Designing a nanobody against bacterial ribosomal protein uL24

The target is uL24, a protein of the large subunit of the bacterial ribosome.

Target sequence: MRLKRGDQVQVLAGEDRGKGPAEILRVLHETGHVIVKGVNMQTKHVRRSQEDPKGGVREQEGKVHASNVLMWSDKLKRGVRLRYEVRDGKKVRVGTCGTVFD

Starting nanobody, 120 residues: QVKLQQSGGGLVQPGGSLRLSCAASESLSSIFTAGWYRQAPGNQRELVATITFGGYANYADSVKGRFTISRDNAKNTVYLQMNNLEPGDTAVYYCNLHLVSPYAPDRDYWGQGTQVTVSS

Computed backbone of the complex, before any changes:
Amino acid sequence: MRLKRGDQVQVLAGEDRGKGPAEILRVLHETGHVIVKGVNMQTKHVRRSQEDPKGGVREQEGKVHASNVLMWSDKLKRGVRLRYEVRDGKKVRVGTCGTVFD
Amino acid sequence: QVKLQQSGGGLVQPGGSLRLSCAASESLSSIFTAGWYRQAPGNQRELVATITFGGYANYADSVKGRFTISRDNAKNTVYLQMNNLEPGDTAVYYCNLHLVSPYAPDRDYWGQGTQVTVSS
């Protein structure tokens, strides 16, 4: 997966379509999803337990498929597509804006 | 083909205000990002502001707090409200629509340009 925790992205689909920049909090490599701060907010009912004696209703980010986000270009103030380029023998992520994302 | 018709602009004194309009020939719901760019003589075209389908706006640092981008989907029109204008804002302003497509390369459509002049 080309996306990493801490990357800034723009959302392409869902209720948050167009939101950006937004930070990736977690990458779910097994399913090709990401968790993006403030995106796909869901209400979760947490049952009372010894680890969480209050329980209750919580808001948290749901998963977003990686194909539904673009890397944020601060230069263009929008999402851009990524490609790999080899520079000095190393593979780097390059946006259509020309920015190198490491 | 999407065609863009710009309006607004003109001559204004420092501290003044102008509103630019950019009307699209087709629905904006298919356009991912709309934006305003500007170009002063001898300079490269630079970004001013963008607004997405969902209404999320972003601005160049030089115009934050003074300019507001908005869109009216019913009229297929993008606006740039420019307040507290400075001589450094003098340029030709261009609107841009950026299409993202899963089946074709991304595309850009540009308006014809409108002159904004802020005279001291």

The site is a patch of strands and loops rich in positive charge. The target's Arg17, Lys19, Lys77, Arg78 and Arg81 lie among the hydrophobic side chains of Leu12, Leu70, Trp72 and Leu76. Residues are numbered sequentially along each chain, not by an antibody scheme.

In the starting design, the nanobody's first binding loop, CDR1, rests Phe32 around target Leu12 and Thr33 against Arg78. CDR2 runs along target Arg17 to Gly20 and reaches Lys77, while framework residue Leu47 meets Leu76 and Lys77. CDR3 engages target Arg78 and Arg81.

Every structure and outcome here is computed, and none has been confirmed by experiment. Each variant is built on the current lead, the best design so far, and compared with it. Mutations always refer to the binder.

1. Would T52S + H98F + V100A make the binder better? Prediction: probably, yes. In CDR2, Ser52 keeps the contact and backbone hydrogen bond that threonine makes with target Gly18. In CDR3, Phe98 gives up histidine's hydrogen bond to target Arg78 but still lies against it, a pairing that generally suits an aromatic ring. Val100 only grazes target Arg81, whereas Ala100 lightly touches Leu12 and Arg17 too, and the binder's Pro102 now meets Leu12. The smaller residue may let the loop settle closer, though no single mutation can take the credit. All three carry forward into the new lead.

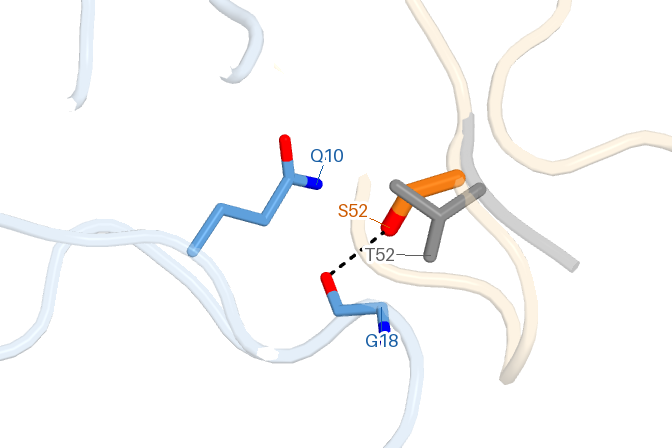
T52S near target Gln10 and Gly18, with the old side chain in gray, the new one in orange and target residues in blue. Here and below, any dashes link polar atoms that lie close in one sampled model; the text counts only contacts that most of the models share.

2. Does Y59K + F98T reduce binding to the target? Prediction: yes, sharply. The variant has no reliable bound arrangement, so only the lead's contacts can guide an explanation. Tyr59 in CDR2 just brushes target Lys77, and a lysine there could bring like charges together. Threonine at 98 offers much less surface to target Arg78 than phenylalanine does. Either could be responsible, and neither is kept.

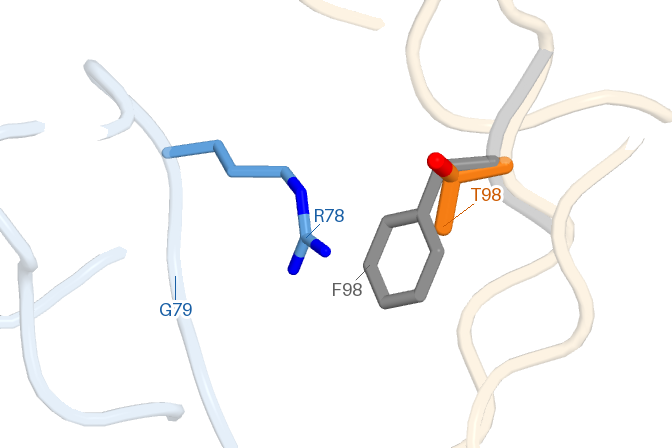
F98T beside target Arg78 and Gly79, with the variant laid onto the lead's pose.

3. Does the S29R + S30Y + D106Y variant show enhanced affinity over the current lead? Prediction: no, it is diminished. The two CDR1 serines touch target Arg17 lightly, and their larger replacements find no consistent contact. In CDR3, Tyr106 lies against target Leu70 and Arg81 but cannot form aspartate's salt bridge to Arg81. The backbone hydrogen bond from binder Ser101 to Arg81 also disappears, as does the contact between Pro102 and target Leu12. The added packing seems a poor trade for these losses, and the lead stands.

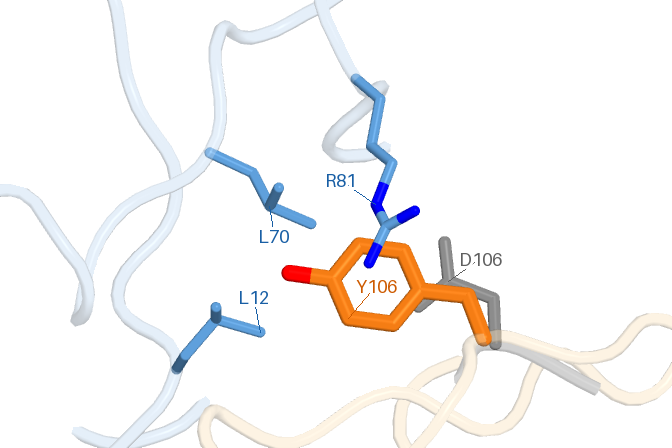
D106Y with target Leu12, Leu70 and Arg81.

4. How does I31M + F53Y + D106R affect recognition of the target? Prediction: recognition suffers badly, with no convincing complex to inspect. In the lead, Ile31 in CDR1 skims target Arg17, and Phe53 in CDR2 rests on it. Methionine and tyrosine are fairly mild replacements. Arg106, however, puts a positive charge where aspartate pairs with target Arg81. That reversal is the most obvious suspect, although it is not tested alone. The variant is dropped.

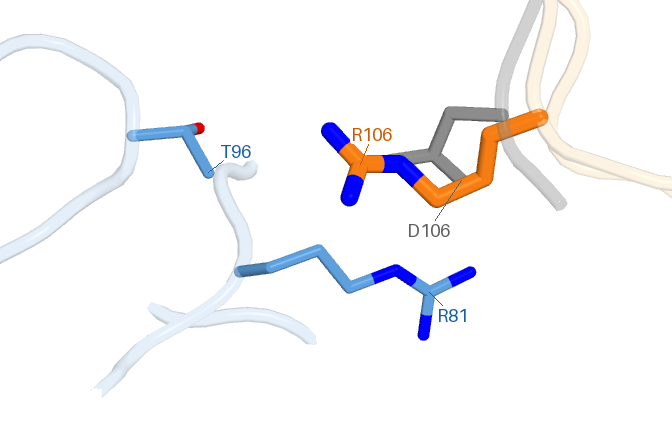
D106R near target Arg81 and Thr96, superimposed on the lead's pose.

5. Does S30T + Y56N + F98G confer improved recognition of the target? Prediction: no, recognition is far worse. Thr30 adds just a methyl group at the edge of the site, but the other mutations each remove a ring. Tyr56 in CDR2 covers target Gly18 and Lys19, which the smaller asparagine would struggle to do, and Gly98 leaves no side chain for Arg78. No dependable binding mode emerges, so lost packing remains an inference. The lead is unchanged.

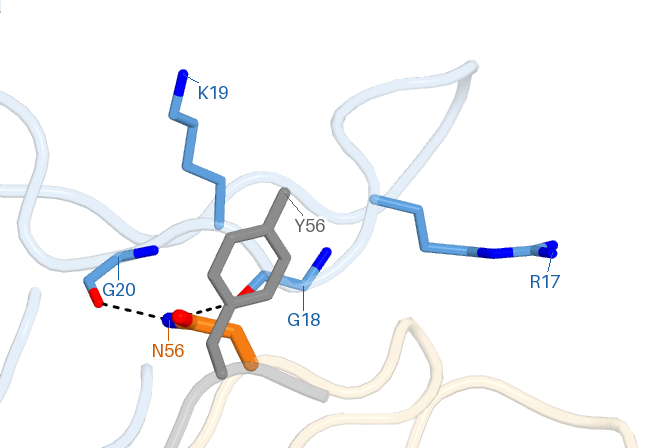
Y56N alongside the target loop from Arg17 to Gly20.

6. Is the S29W + P102V variant expected to bind better or worse than the current lead? Prediction: much worse, and its placement on the target is uncertain. Tryptophan adds considerable bulk where Ser29 hardly reaches target Arg17. In CDR3, Pro102 sits against target Leu12. Valine is also hydrophobic, but it lacks the ring that restrains proline's backbone, so the loop may lose a useful shape. Both mutations are discarded.

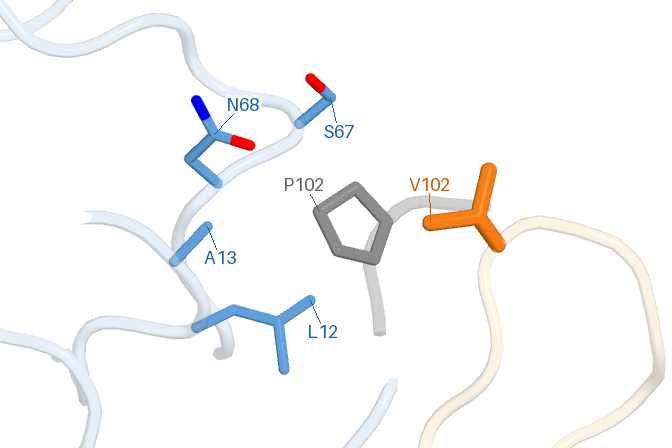
P102V near target Leu12, Ala13, Ser67 and Asn68, placed on the lead's pose.

7. Would F32T + Y56L + N58D make the binder better? Prediction: probably not; it looks far worse. In the lead, Phe32 spreads across target Gln10, Val11, Leu12, Arg17 and Gly18, and threonine is too small to cover the same area. Leu56 takes away the flat ring over target Gly18 and Lys19. Asp58 in CDR2 might suit target Lys77, but it also brings a charge beside Trp72, where asparagine is neutral. Without a credible pose these effects cannot be separated, and none of the mutations is kept.

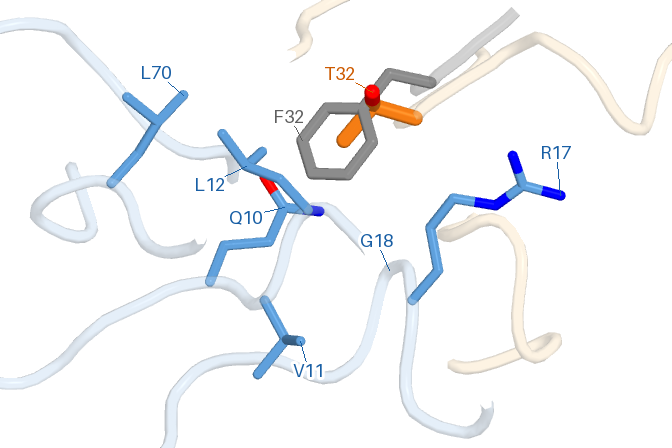
F32T among target Gln10, Val11, Leu12, Arg17, Gly18 and Leu70.

8. Does T50Y + S101T reduce binding to the target? Prediction: yes, severely, leaving no well-defined complex. Thr50 in CDR2 nestles against target Lys77 and hydrogen-bonds to its backbone. Tyrosine also has a hydroxyl, but holds it much farther out and probably cannot reproduce that fit. Ser101 binds target Arg81 through its own backbone, a bond threonine could keep in principle, although branching might alter the loop. The lead stays.

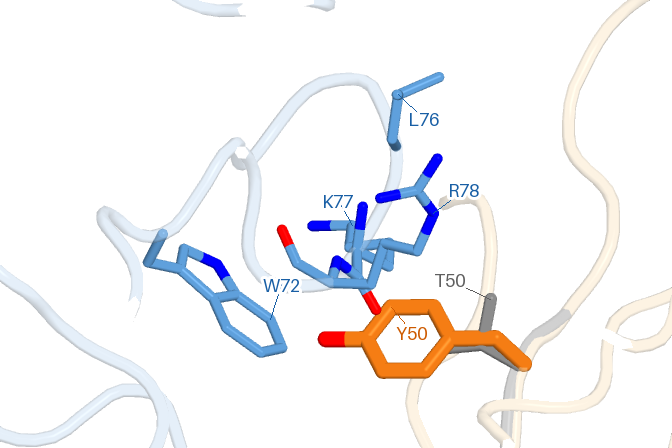
T50Y with target Trp72, Leu76, Lys77 and Arg78, overlaid on the lead's pose.

9. Does the I31Q + N58T + P102S variant show enhanced affinity over the current lead? Prediction: no, it is greatly diminished, and no trustworthy pose appears. Gln31 makes a position near target Arg17 polar, and Thr58 reshapes the side chain lying against Trp72 and Lys77. Ser102 removes both proline's rigidity and its hydrophobic surface beside target Leu12. Each replacement of Pro102 has now accompanied a large drop, which suggests a role for the ring without proving one. Nothing carries forward.

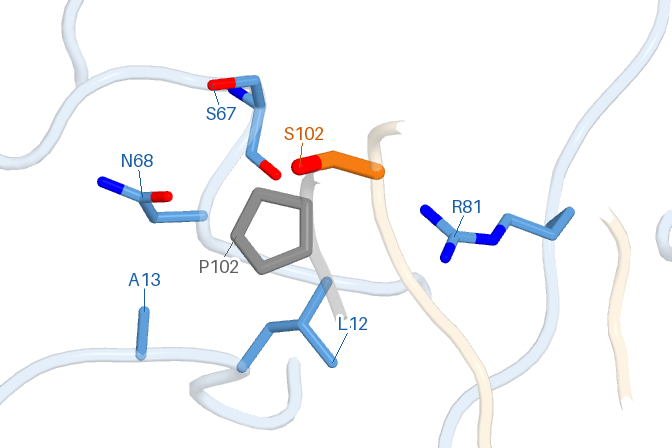
P102S near target Leu12, Ala13 and Arg81, with the variant set onto the lead's pose.

10. What does I31Q + S52T + Y56Q do to recognition of the target? Prediction: recognition suffers greatly, and the binder finds no clear position. Thr52 restores the starting residue, which can hydrogen-bond to target Gly18, so it seems an unlikely sole cause. Gln56 replaces the ring over target Gly18 and Lys19 with a flexible polar chain. That fits the other results at position 56, but Gln31, near target Arg17, also recurs from a much weaker variant. The lead is retained.

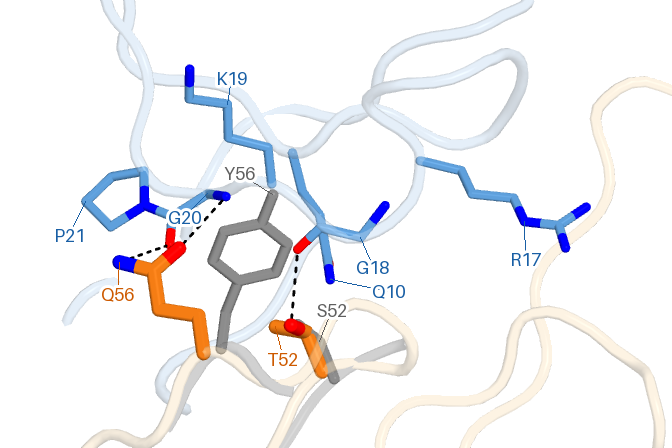
Y56Q and S52T beside target Gln10 and the loop from Arg17 to Pro21.

11. Does T50S + D106S confer improved recognition of the target? Prediction: no, it worsens dramatically. Ser50 keeps a hydroxyl that could reach the backbone of target Lys77, but loses a methyl group available for packing. Ser106 gives up the charge needed for the salt bridge to target Arg81. The modelled complex is too uncertain to show which loss matters more, though these modest changes do affect separate anchoring points. Neither is adopted.

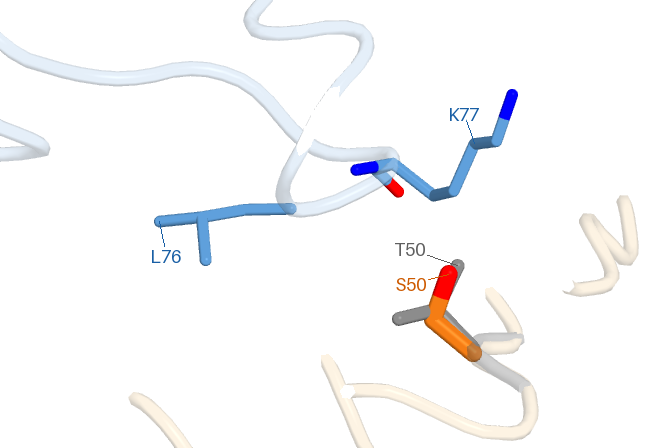
T50S next to target Leu76 and Lys77, shown on the lead's pose.

12. Should F32Y + T50P + F53V bind better or worse than the current lead? Prediction: far worse, with no reliable fit to the target. Tyr32 adds a hydroxyl to the ring lying around target Leu12, and Val53 offers less surface to Arg17 than phenylalanine. Pro50 removes the hydroxyl beside target Lys77 and may distort the binder's backbone. Larger, smaller and more rigid replacements for Thr50 have all fared poorly, always alongside other mutations. This variant is set aside.

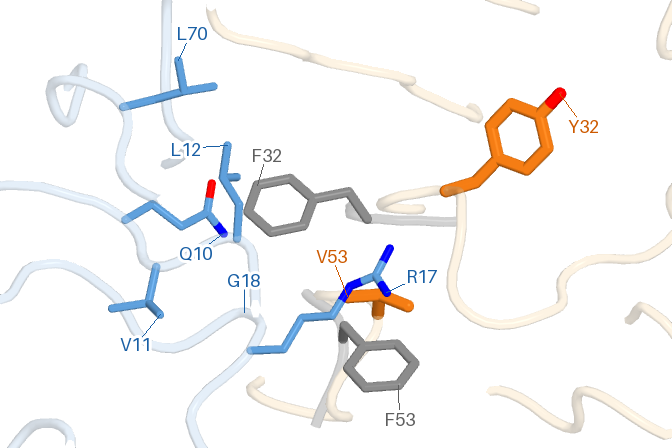
F32Y and F53V with target Gln10, Leu12, Arg17 and Gly18.

13. Would F53Y + D106G make the binder better? Prediction: probably not; it looks much worse and has no settled pose. Tyr53 preserves the ring that meets target Arg17, whereas Gly106 removes the side chain that pairs with Arg81 and makes CDR3 more flexible. The lost salt bridge is a plausible cause. Still, F53Y only ever appears with a mutation at 106, so it cannot be cleared. The lead holds.

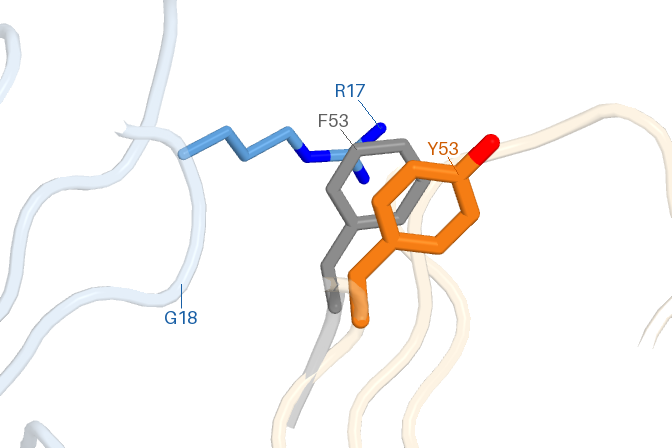
F53Y beside target Arg17 and Gly18, laid over the lead's pose.

14. Does S30N + Y103R reduce binding to the target? Prediction: no, it increases it. Where Ser30 only brushes target Arg17, Asn30 makes a hydrogen bond to it involving backbone atoms. The binder's Ala100 gains a backbone hydrogen bond to Arg17 as well, so CDR1 and CDR3 both hold this residue. Position 103 in CDR3 has no consistent target contact as either tyrosine or arginine. The firmer hold on Arg17 may explain the gain, but Arg103 could contribute indirectly through loop shape. Both mutations join the lead.

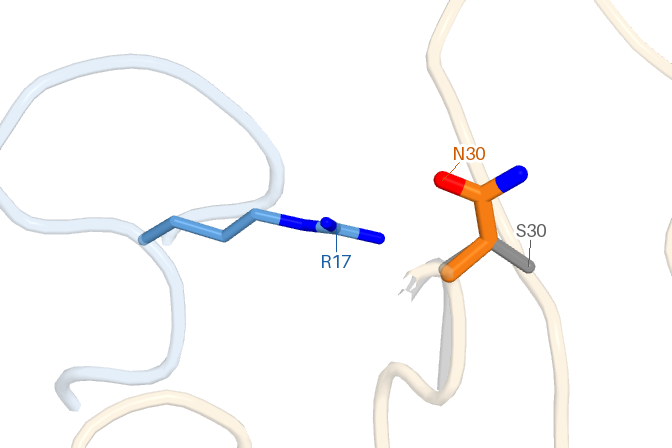
S30N with target Arg17.

15. Does the F32D + Y59F variant show enhanced affinity over the current lead? Prediction: no, it is comparable. Asp32 trades phenylalanine's broad packing for a salt bridge to target Arg17, while Phe59 grazes Lys77 as tyrosine does. Elsewhere, binder Thr33 gains a hydrogen bond to target Gln10, Phe98 reaches Leu70, and Ala100 rests on Leu12. Ala100 loses its bond to Arg17, however, and Pro102 leaves target Leu12 and Ala13. The gains and losses appear to cancel, showing that a ring at 32 is not indispensable in the prediction. The lead stays as it is.

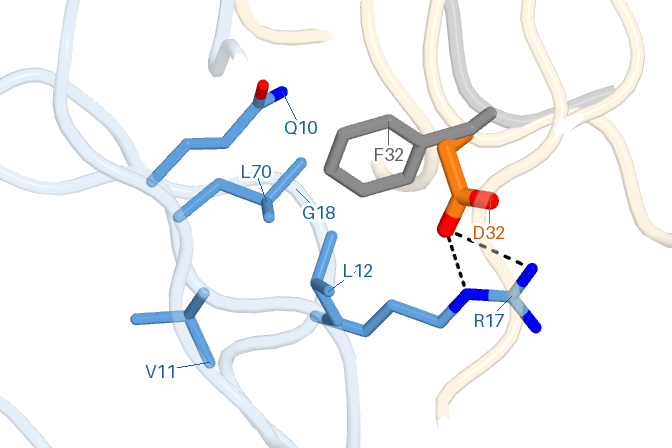
F32D with target Gln10, Leu12, Arg17 and Leu70.

16. How does Y56S + A100L + D106E affect recognition of the target? Prediction: recognition falls steeply, and no convincing pose remains. Ser56 removes the ring over target Gly18 and Lys19. Leu100 adds bulk where alanine's backbone bonds to target Arg17, and may crowd the loop. Glu106 keeps the negative charge for target Arg81 but extends it by a carbon. Its geometry could be less suitable, or the other mutations could account for the whole drop. None is kept.

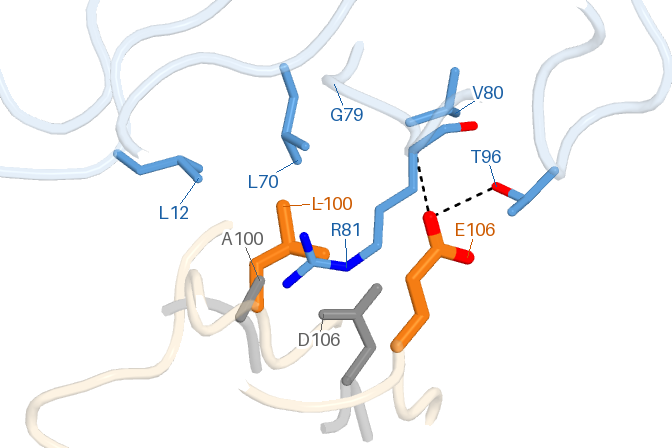
A100L and D106E near target Leu12, Leu70 and Arg81.

The best design overall is variant 14, which carries S30N + T52S + H98F + V100A + Y103R relative to the start. It is predicted to bind far better than the starting nanobody, with moderate confidence in the modelled interface. In this complex, Ser52 still touches target Gly18 but directs its hydrogen bond to Gln10.

Final sequence: QVKLQQSGGGLVQPGGSLRLSCAASESLSNIFTAGWYRQAPGNQRELVATISFGGYANYADSVKGRFTISRDNAKNTVYLQMNNLEPGDTAVYYCNLFLASPRAPDRDYWGQGTQVTVSS

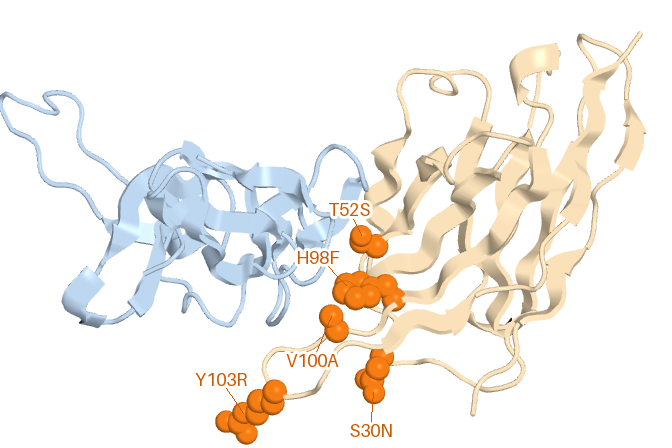
The final complex, with the target in pale blue, the binder in pale orange and side chains that differ from the start as orange spheres.

What does this target want from a binder? The predictions favor engaging its arginines with a mix of aromatic packing, hydrogen bonds and opposite charge. Target Arg17 is served by binder Phe53 and by backbone hydrogen bonds involving Asn30 and the small Ala100. Arg78 takes Phe98 and Thr33, while Arg81 pairs with Asp106 and the backbone of Ser101.

Between these points, the favored design covers the target's Leu12 region with Phe32 and Pro102, although a variant with Asp32 does about as well through different contacts. It puts a small hydroxyl side chain at 52 and Tyr56 over target Gly18 and Lys19. Thr50, Asn58 and Leu47 surround target Lys77.

The predictions argue against replacing Asp106, Thr50 or Pro102, removing the rings at 56 and 98, or adding large side chains at 29. Because every variant combines mutations, these are patterns across designs, and no position's contribution is established alone.